The target is sporulation initiation phosphotransferase B from Bacillus subtilis.

Target sequence: MKDVSKNQEENISDTALTNELIHLLGHSRHDWMNKLQLIKGNLSLQKYDRVFEMIEEMVIDAKHESKLSNLKTPHLAFDFLTFNWKTHYMTLEYEVLGEIKDLSAYDQKLAKLMRKLFHLFDQAVSRESENHLTVSLQTDHPDRQLILYLDFHGAFADPSAFDDIRQNGYEDVDIMRFEITSHECLIEIGLD

Starting binder: MIIIKVEEVRTYKEARQIARKFRREYRKVASLKEIFEDEEGNFHLIFEKGGEEIILFLKRKKR

Modelled complex:
Amino acid sequence: MKDVSKNQEENISDTALTNELIHLLGHSRHDWMNKLQLIKGNLSLQKYDRVFEMIEEMVIDAKHESKLSNLKTPHLAFDFLTFNWKTHYMTLEYEVLGEIKDLSAYDQKLAKLMRKLFHLFDQAVSRESENHLTVSLQTDHPDRQLILYLDFHGAFADPSAFDDIRQNGYEDVDIMRFEITSHECLIEIGLD
Amino acid sequence: MIIIKVEEVRTYKEARQIARKFRREYRKVASLKEIFEDEEGNFHLIFEKGGEEIILFLKRKKR
Repeated sequence: MKDVSKNQEENISDTALTNELIHLLGHSRHDWMNKLQLIKGNLSLQKYDRVFEMIEEMVIDAKHESKLSNLKTPHLAFDFLTFNWKTHYMTLEYEVLGEIKDLSAYDQKLAKLMRKLFHLFDQAVSRESENHLTVSLQTDHPDRQLILYLDFHGAFADPSAFDDIRQNGYEDVDIMRFEITSHECLIEIGLD
Repeated sequence: MIIIKVEEVRTYKEARQIARKFRREYRKVASLKEIFEDEEGNFHLIFEKGGEEIILFLKRKKR
């Protein structure tokens, strides 16, 4: 009885994980199908310059995705790769500035920090605006192991959501720059 | 003040990357007011810093 129940619980957990992975693959398929339809549409309209631009931007996106996936930060990478498939009030773009680097020692810390920041942005932004956040990970700074740049454009409905982190910081990270207006936010964070 | 910087970019996304780089390198925030694409396909990045306007010119790289 108990051994049978444990095996059934493990099978149910494995099935649930597998179904979630299939769901994520569905999101990925939907994204590249949409891109193909846009390319096909522009080709049908003989907008060849636009098609070349679209393909080059896809190559740029794929390059940064590959770099992100090779930093040995699986929790951070998973959060970034799946961000735009979840309910958020902004779109995420990311880039890796510099070469891939082993950041495995920082994975949990980065994931926790970025989840906090994403939550604060979701609280602060206007839900009626097109909000865009770009996160840049700089791996090649001469003095720091990693610098994070958050560059936001959109609109804030409740920027006071950032008051605590601006006044008190966050754990042991070095918030070197935190500038916010009604439509922009620039955050620079150093990690060692 | 007008600063003319000639760089070649292929896409709007690359122009935005250059704009982010410019903002990072200036220790006081230069606010990006507009990325304007002219009739030749070149980009003008228009920033404001301390009441002054700064314009970066990015030439579109031909295929």

All structures and binding outcomes here are computational predictions, and none has been measured.

The first mutant, Y26Q+F36K, brings a large predicted gain and becomes the baseline. The starting binder cannot be placed reliably on the target, whereas this one settles into a defined position. Its Q26, in a loop, makes a backbone hydrogen bond with target R177, while its K36, on the second strand, has no lasting contact with the target. Both changes swap an aromatic ring for a polar side chain, but they arrive together, so this mutant cannot divide the credit.

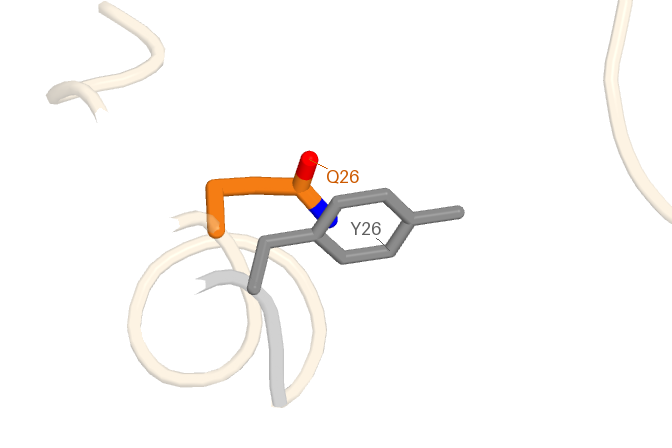
Y26Q, with the old side chain in gray and the new one in orange; target residues are blue in the close-ups, though none is near enough to appear here. Only one of the repeated predictions is pictured each time, with dashes for its possible hydrogen bonds; the text follows the consensus of the predictions, so the two can differ.

With Y12K, predicted binding is weaker. This position in the binder's first helix keeps its backbone hydrogen bond with target E53 and adds one with E57. Farther along the helix, however, binder R20 and R23 lose their salt bridges to target E93 and D151, respectively, and binder E14 comes close to the similarly charged target E56. Lysine looks like a natural partner for an acidic surface, but it seems to disturb charge pairs elsewhere.

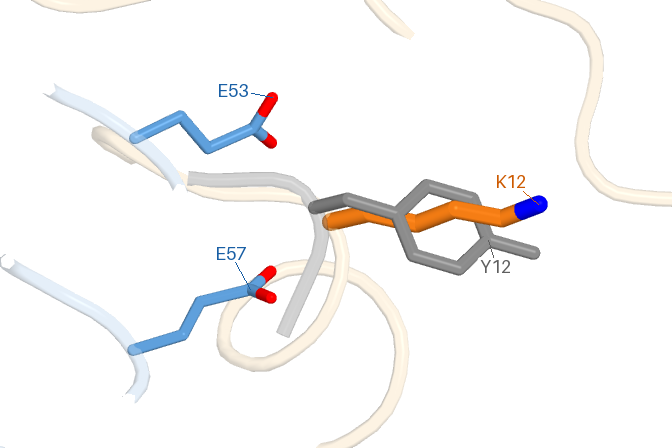
Y12K beside target E53 and E57.

R24Y causes a large predicted loss. In the baseline, this helix arginine rests against target Y149 and makes a backbone hydrogen bond with target R177. Tyrosine keeps both and also reaches target S136, D151 and L186, while the salt bridge from binder K13 to target E93 disappears. The local contacts alone do not explain so large a drop, though the missing positive charge may matter.

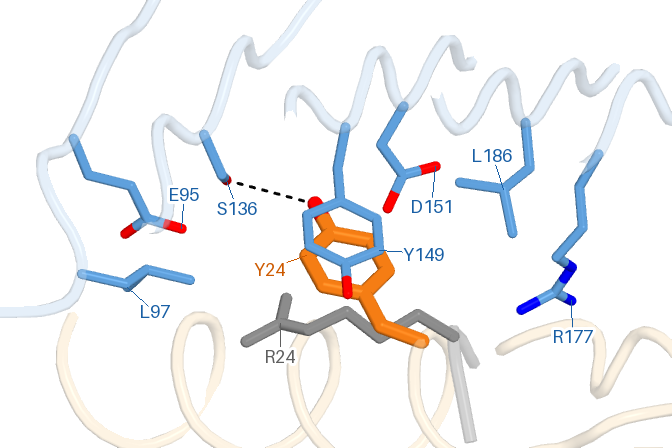
R24Y among target residues including S136, Y149, D151, R177 and L186.

Predicted affinity falls with T11S+K28D. Serine at binder position 11 still lies against target E53 and E57 and adds a hydrogen bond to E57, while loop position 28 only grazes target R177 with either side chain. The salt bridges from binder R20 to target E93 and from binder R23 to target D151 are lost. Either the missing methyl group or the reversed charge could be responsible.

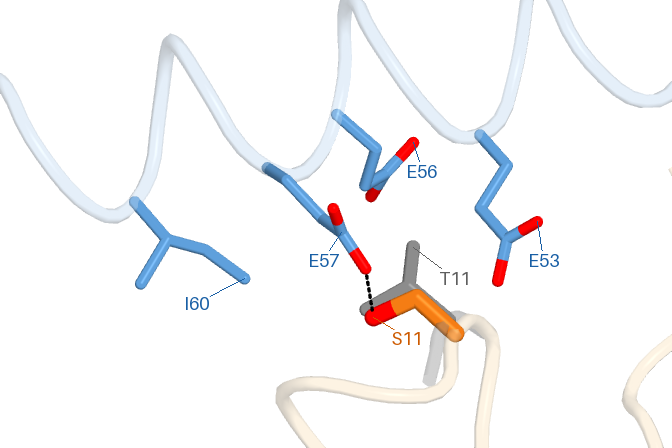
T11S with target E53, E56, E57 and I60.

R16T is predicted to be harmful. Arginine reaches from the binder's helix to form a salt bridge with target E93, whereas the short, neutral threonine finds no consistent partner. Binder R20 also lets go of E93, and binder R23 of target E184. A long, positive side chain here probably helps support a wider network of charge pairs.

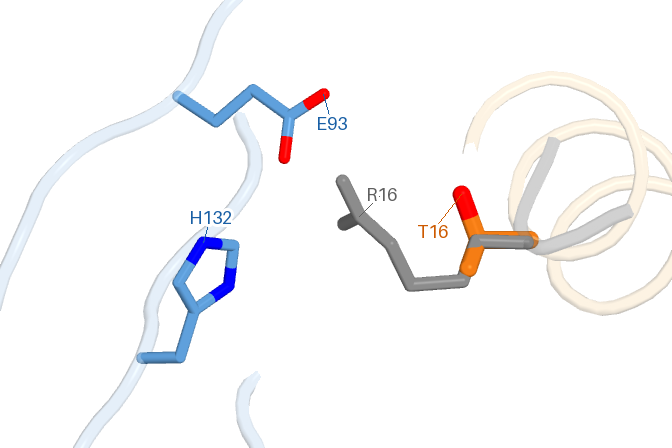
R16T near target E93 and H132.

R24M makes predicted binding much weaker. The binder no longer has a dependable position on the target, so the arginine's contacts with target Y149 and R177 have no counterpart to inspect. Methionine is also long and flexible, which suggests that shape alone cannot replace arginine's charged, hydrogen-bonding tip.

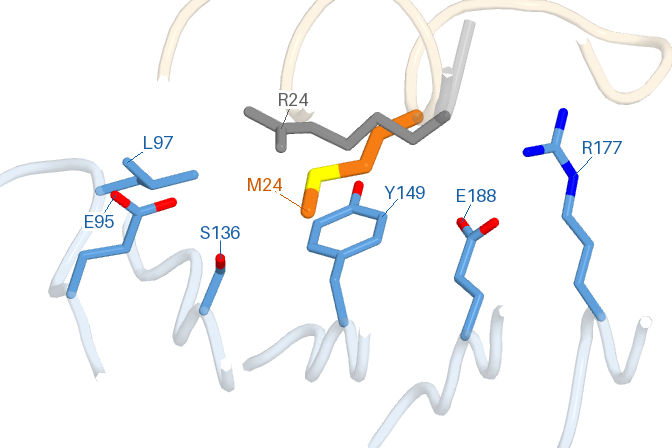
R24M with nearby target residues, including E95, Y149, R177 and E188.

Q17R gives a slight predicted loss. Both glutamine and arginine at this helix position only brush target E95, so the added charge earns no salt bridge. Meanwhile, binder R10 and T11 lose their close contacts with target E53, E56 and E57, which may outweigh a new contact between binder V29 and target E184.

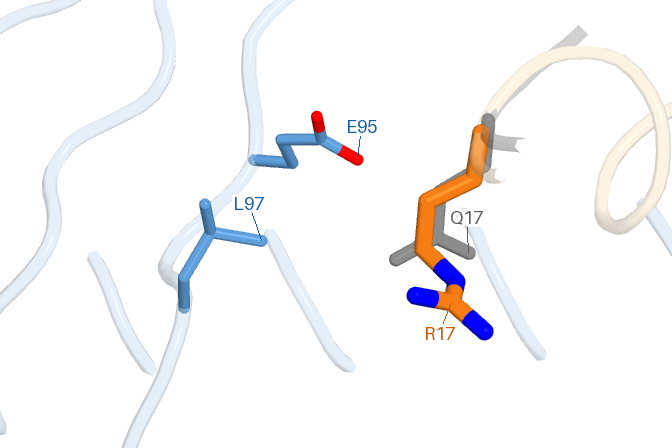
Q17R alongside target E95 and L97.

With V29D, predicted affinity falls sharply. The valine, in a binder loop, sits against target E179, and aspartate puts a negative charge beside that same acidic residue. Repulsion is the likely cause. Binder R23 does gain a salt bridge to E179, but it also comes close to the positive target R177, and binder R20 loses its bridge to target E93.

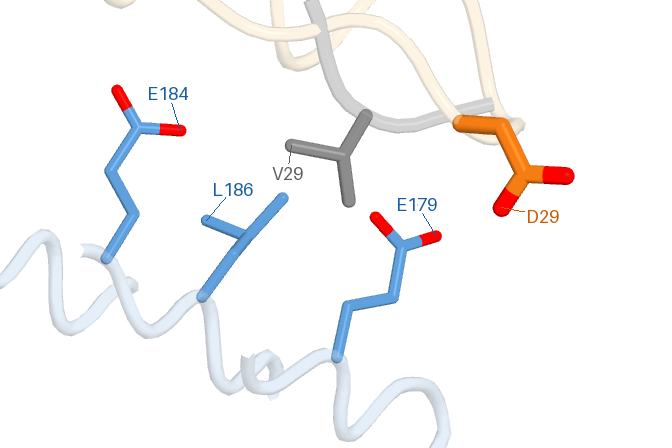
V29D next to target E179, E184 and L186.

Q17I weakens predicted binding. Where glutamine skims target E95, isoleucine skims both E95 and I60 without forming a substantial hydrophobic contact. Binder R10 slips away from target E56, and binder R23 from target L186. There seems to be little here for a greasy side chain to bury itself against.

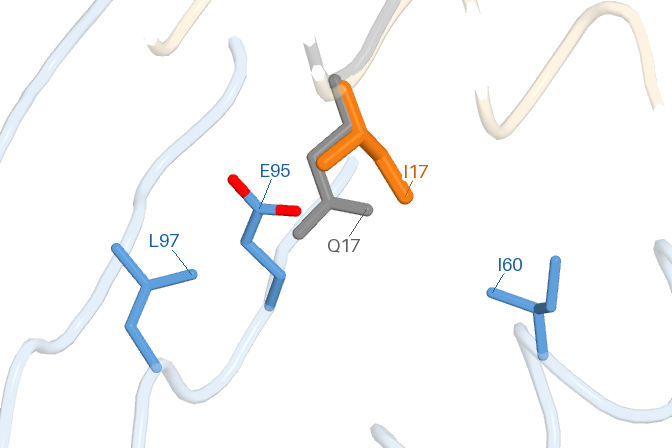
Q17I with target I60, E95 and L97.

Q26M produces a large predicted loss. The baseline has a backbone hydrogen bond between this loop position and target R177, but with methionine the whole binding arrangement becomes uncertain. This isolates glutamine as important to the baseline. A backbone contact does not explain the side chain preference, although a polar residue may favor the loop shape that the bond needs.

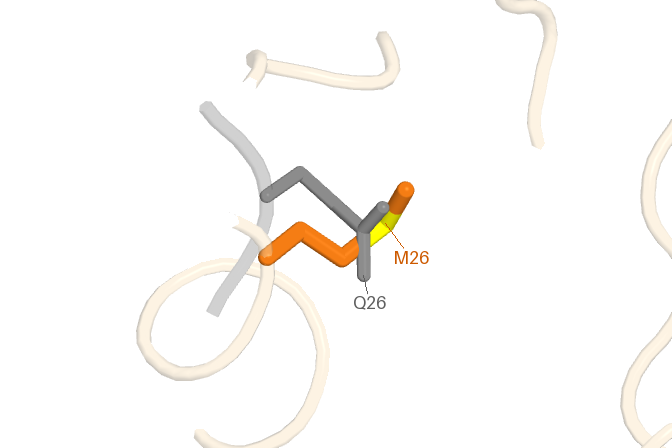
Q26M, with no target residue close enough to be drawn.

R63F is predicted to be helpful and joins the baseline. The binder's last residue gives up a salt bridge with target D49, stays against target F52, and now also lies along target E53 and E56. Binder R10 loses its contact with E56. An aromatic ring plausibly suits the surface formed by F52 and the carbon stems of the glutamates, while an exposed salt bridge at a chain end is often worth little.

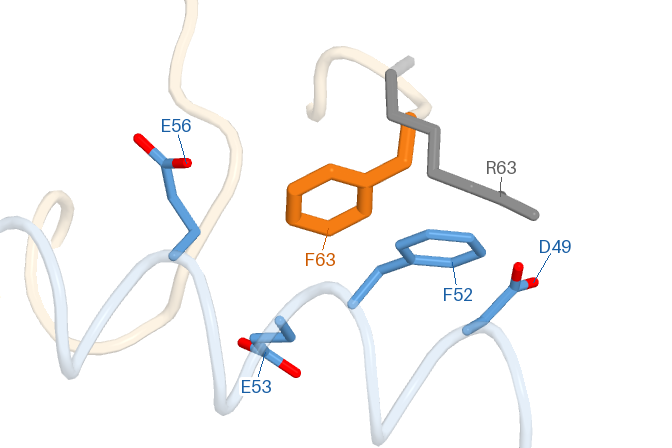
R63F beside target D49, F52, E53 and E56.

Predicted binding is far weaker for Y12K+R23Y, which cannot be placed on the target with any certainty. In the baseline, binder Y12 makes a backbone hydrogen bond with target E53, and binder R23 forms salt bridges with target D151 and E184 while leaning on L186. Tyrosine cannot replace those bridges, but Y12K was already unfavorable alone, so the blame cannot go entirely to R23Y.

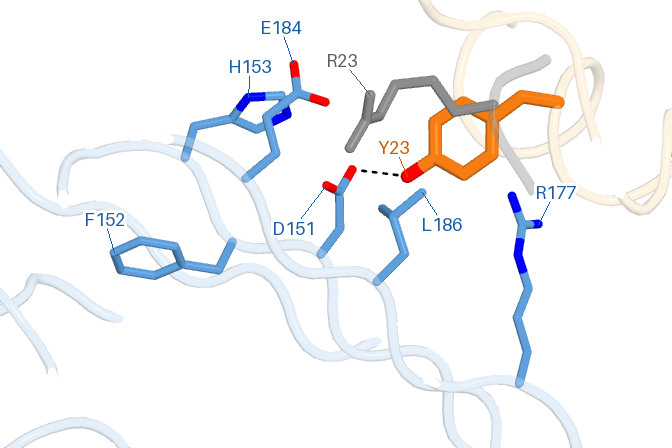
R23Y among target residues including D151, H153, E184 and L186.

E14S+Q17R lowers predicted affinity slightly. Binder E14 lies against target I60, which the shorter serine hardly reaches, and arginine at 17 again makes only glancing contact with target E95. Binder K13 also loses touch with I60, and binder R20 loses its bridge to target E93. The drop resembles that of Q17R alone on the earlier baseline, so E14S may cost little.

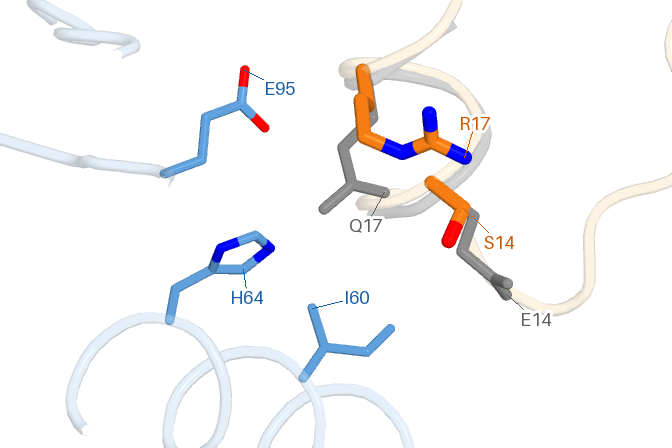
E14S and Q17R with target I60, H64 and E95.

A30P yields a predicted gain and is carried into the baseline. Alanine in this binder loop has no persistent target contact, and proline only just reaches target E184. A backbone hydrogen bond between binder R27 and target R177 is even lost, so the contacts do not account for the gain. Proline restricts the backbone and may hold the loop in a shape suited to binding.

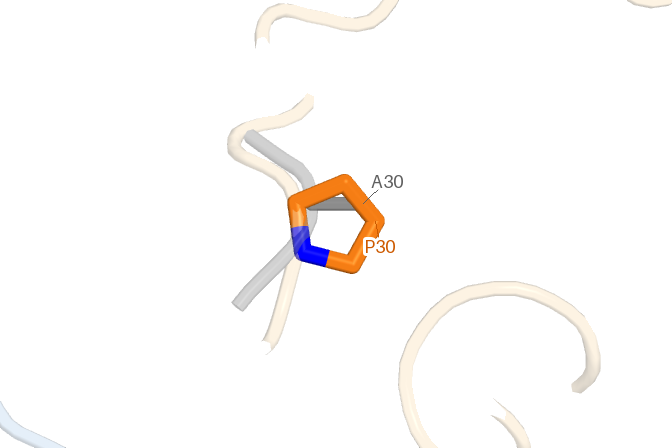
A30P, with no target residue near enough to be shown.

For T11H, predicted binding is weaker. Threonine, just before the binder's helix, fits against target E53, E56 and E57. Histidine keeps those contacts and extends to target I60, and binder R10 gains a salt bridge with E56. However, binder Y12 and K13 lose their backbone hydrogen bonds with target E57. The bulkier ring may keep that glutamate from seating against the start of the helix.

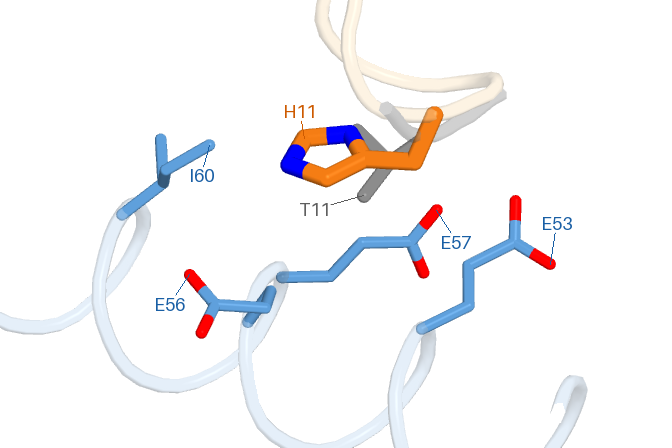
T11H against target E53, E56, E57 and I60.

R24M+V29Y is predicted to be very harmful. In the baseline, binder R24 meets target Y149 and R177, and binder V29 nestles against target E179 and L186. The mutant has no well-defined place on the target. R24M alone had the same effect, so this says little about tyrosine at 29.

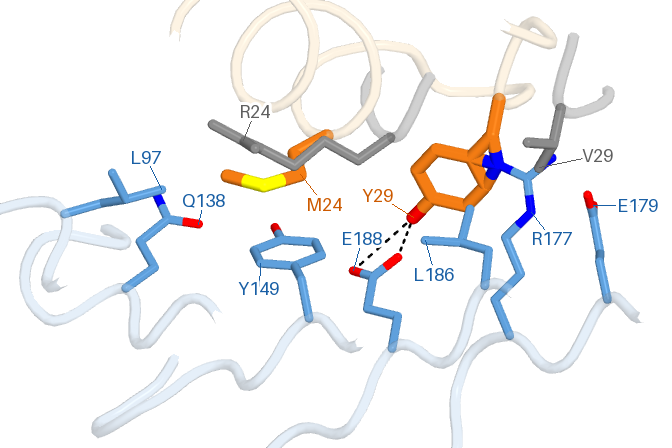
R24M and V29Y with target residues including Y149, R177, E179 and L186.

Predicted affinity drops steeply with R16H+R24V, and no reliable complex emerges. Histidine, shorter and mostly neutral, is a poor substitute in the salt bridge to target E93, and valine probably lacks the reach to cover target Y149. Both positions have proved sensitive on their own, so either change could contribute.

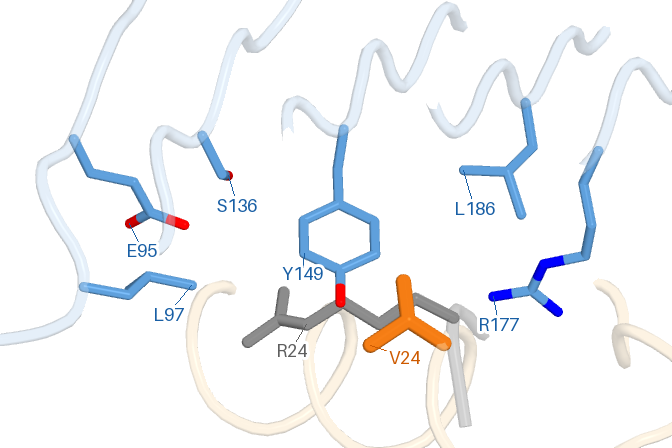
R24V near target residues including S136, Y149, R177 and L186.

R10Q+R16K is predicted to be harmless but no improvement, so the baseline stays. Binder position 10 remains at the fringe near target E53, and lysine at 16 preserves the salt bridge to target E93. Binder R20 loses its own bridge to E93 and binder F63 its contact with target E56, while binder L32 gains one with target H153. Set beside R16T, this suggests that position 16 needs a positive charge more than arginine specifically.

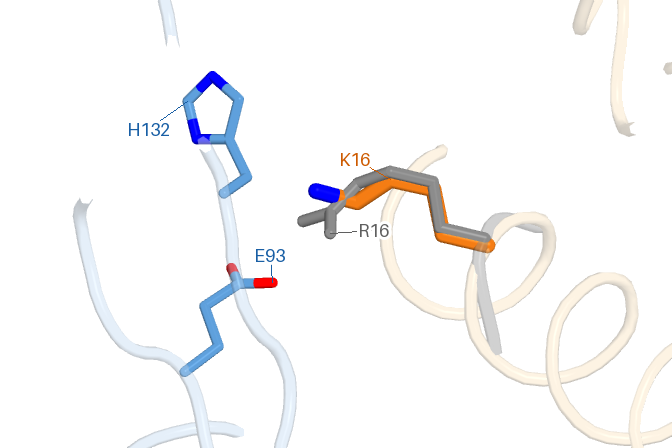
R16K beside target E93 and H132.

The best design overall is the starting binder with Y26Q+A30P+F36K+R63F. Its interface is modelled with confidence, and its predicted binding is far stronger than that of the start.

Final binder: MIIIKVEEVRTYKEARQIARKFRREQRKVPSLKEIKEDEEGNFHLIFEKGGEEIILFLKRKKF

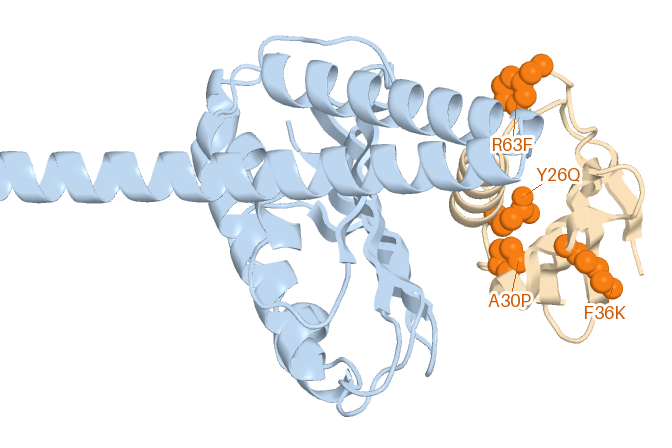
The whole final complex, with the target in pale blue, the binder in pale orange and the side chains that differ from the start as orange spheres.

Against this largely acidic site, the predictions favor a helix lined with long, positive side chains. Binder K13 pairs with target D61 and E93, binder R16 with E93, binder R20 with E93 and E95, and binder R23 with D151 and E184. Lysine appears acceptable at 16, but position 24, against target Y149, favors arginine over every replacement tried. At the start of the helix, a compact threonine at 11 and tyrosine at 12 are preferred, with backbone hydrogen bonds to target E53 and E57.

Beyond the helix, the predictions favor glutamine at binder position 26, an uncharged valine at 29 against target E179 and L186, and proline at 30, just before binder S31 and L32 hydrogen-bond to target E184. At the tail, binder R60 pairs with target E53, and phenylalanine at 63 suits the patch around target F52. The predictions disfavor an acid beside target E179, removing the charge at binder position 16 or 24, methionine at 26, and arginine or isoleucine at 17. Extra local contacts are best avoided when they come at the expense of the helix's salt bridges and backbone hydrogen bonds.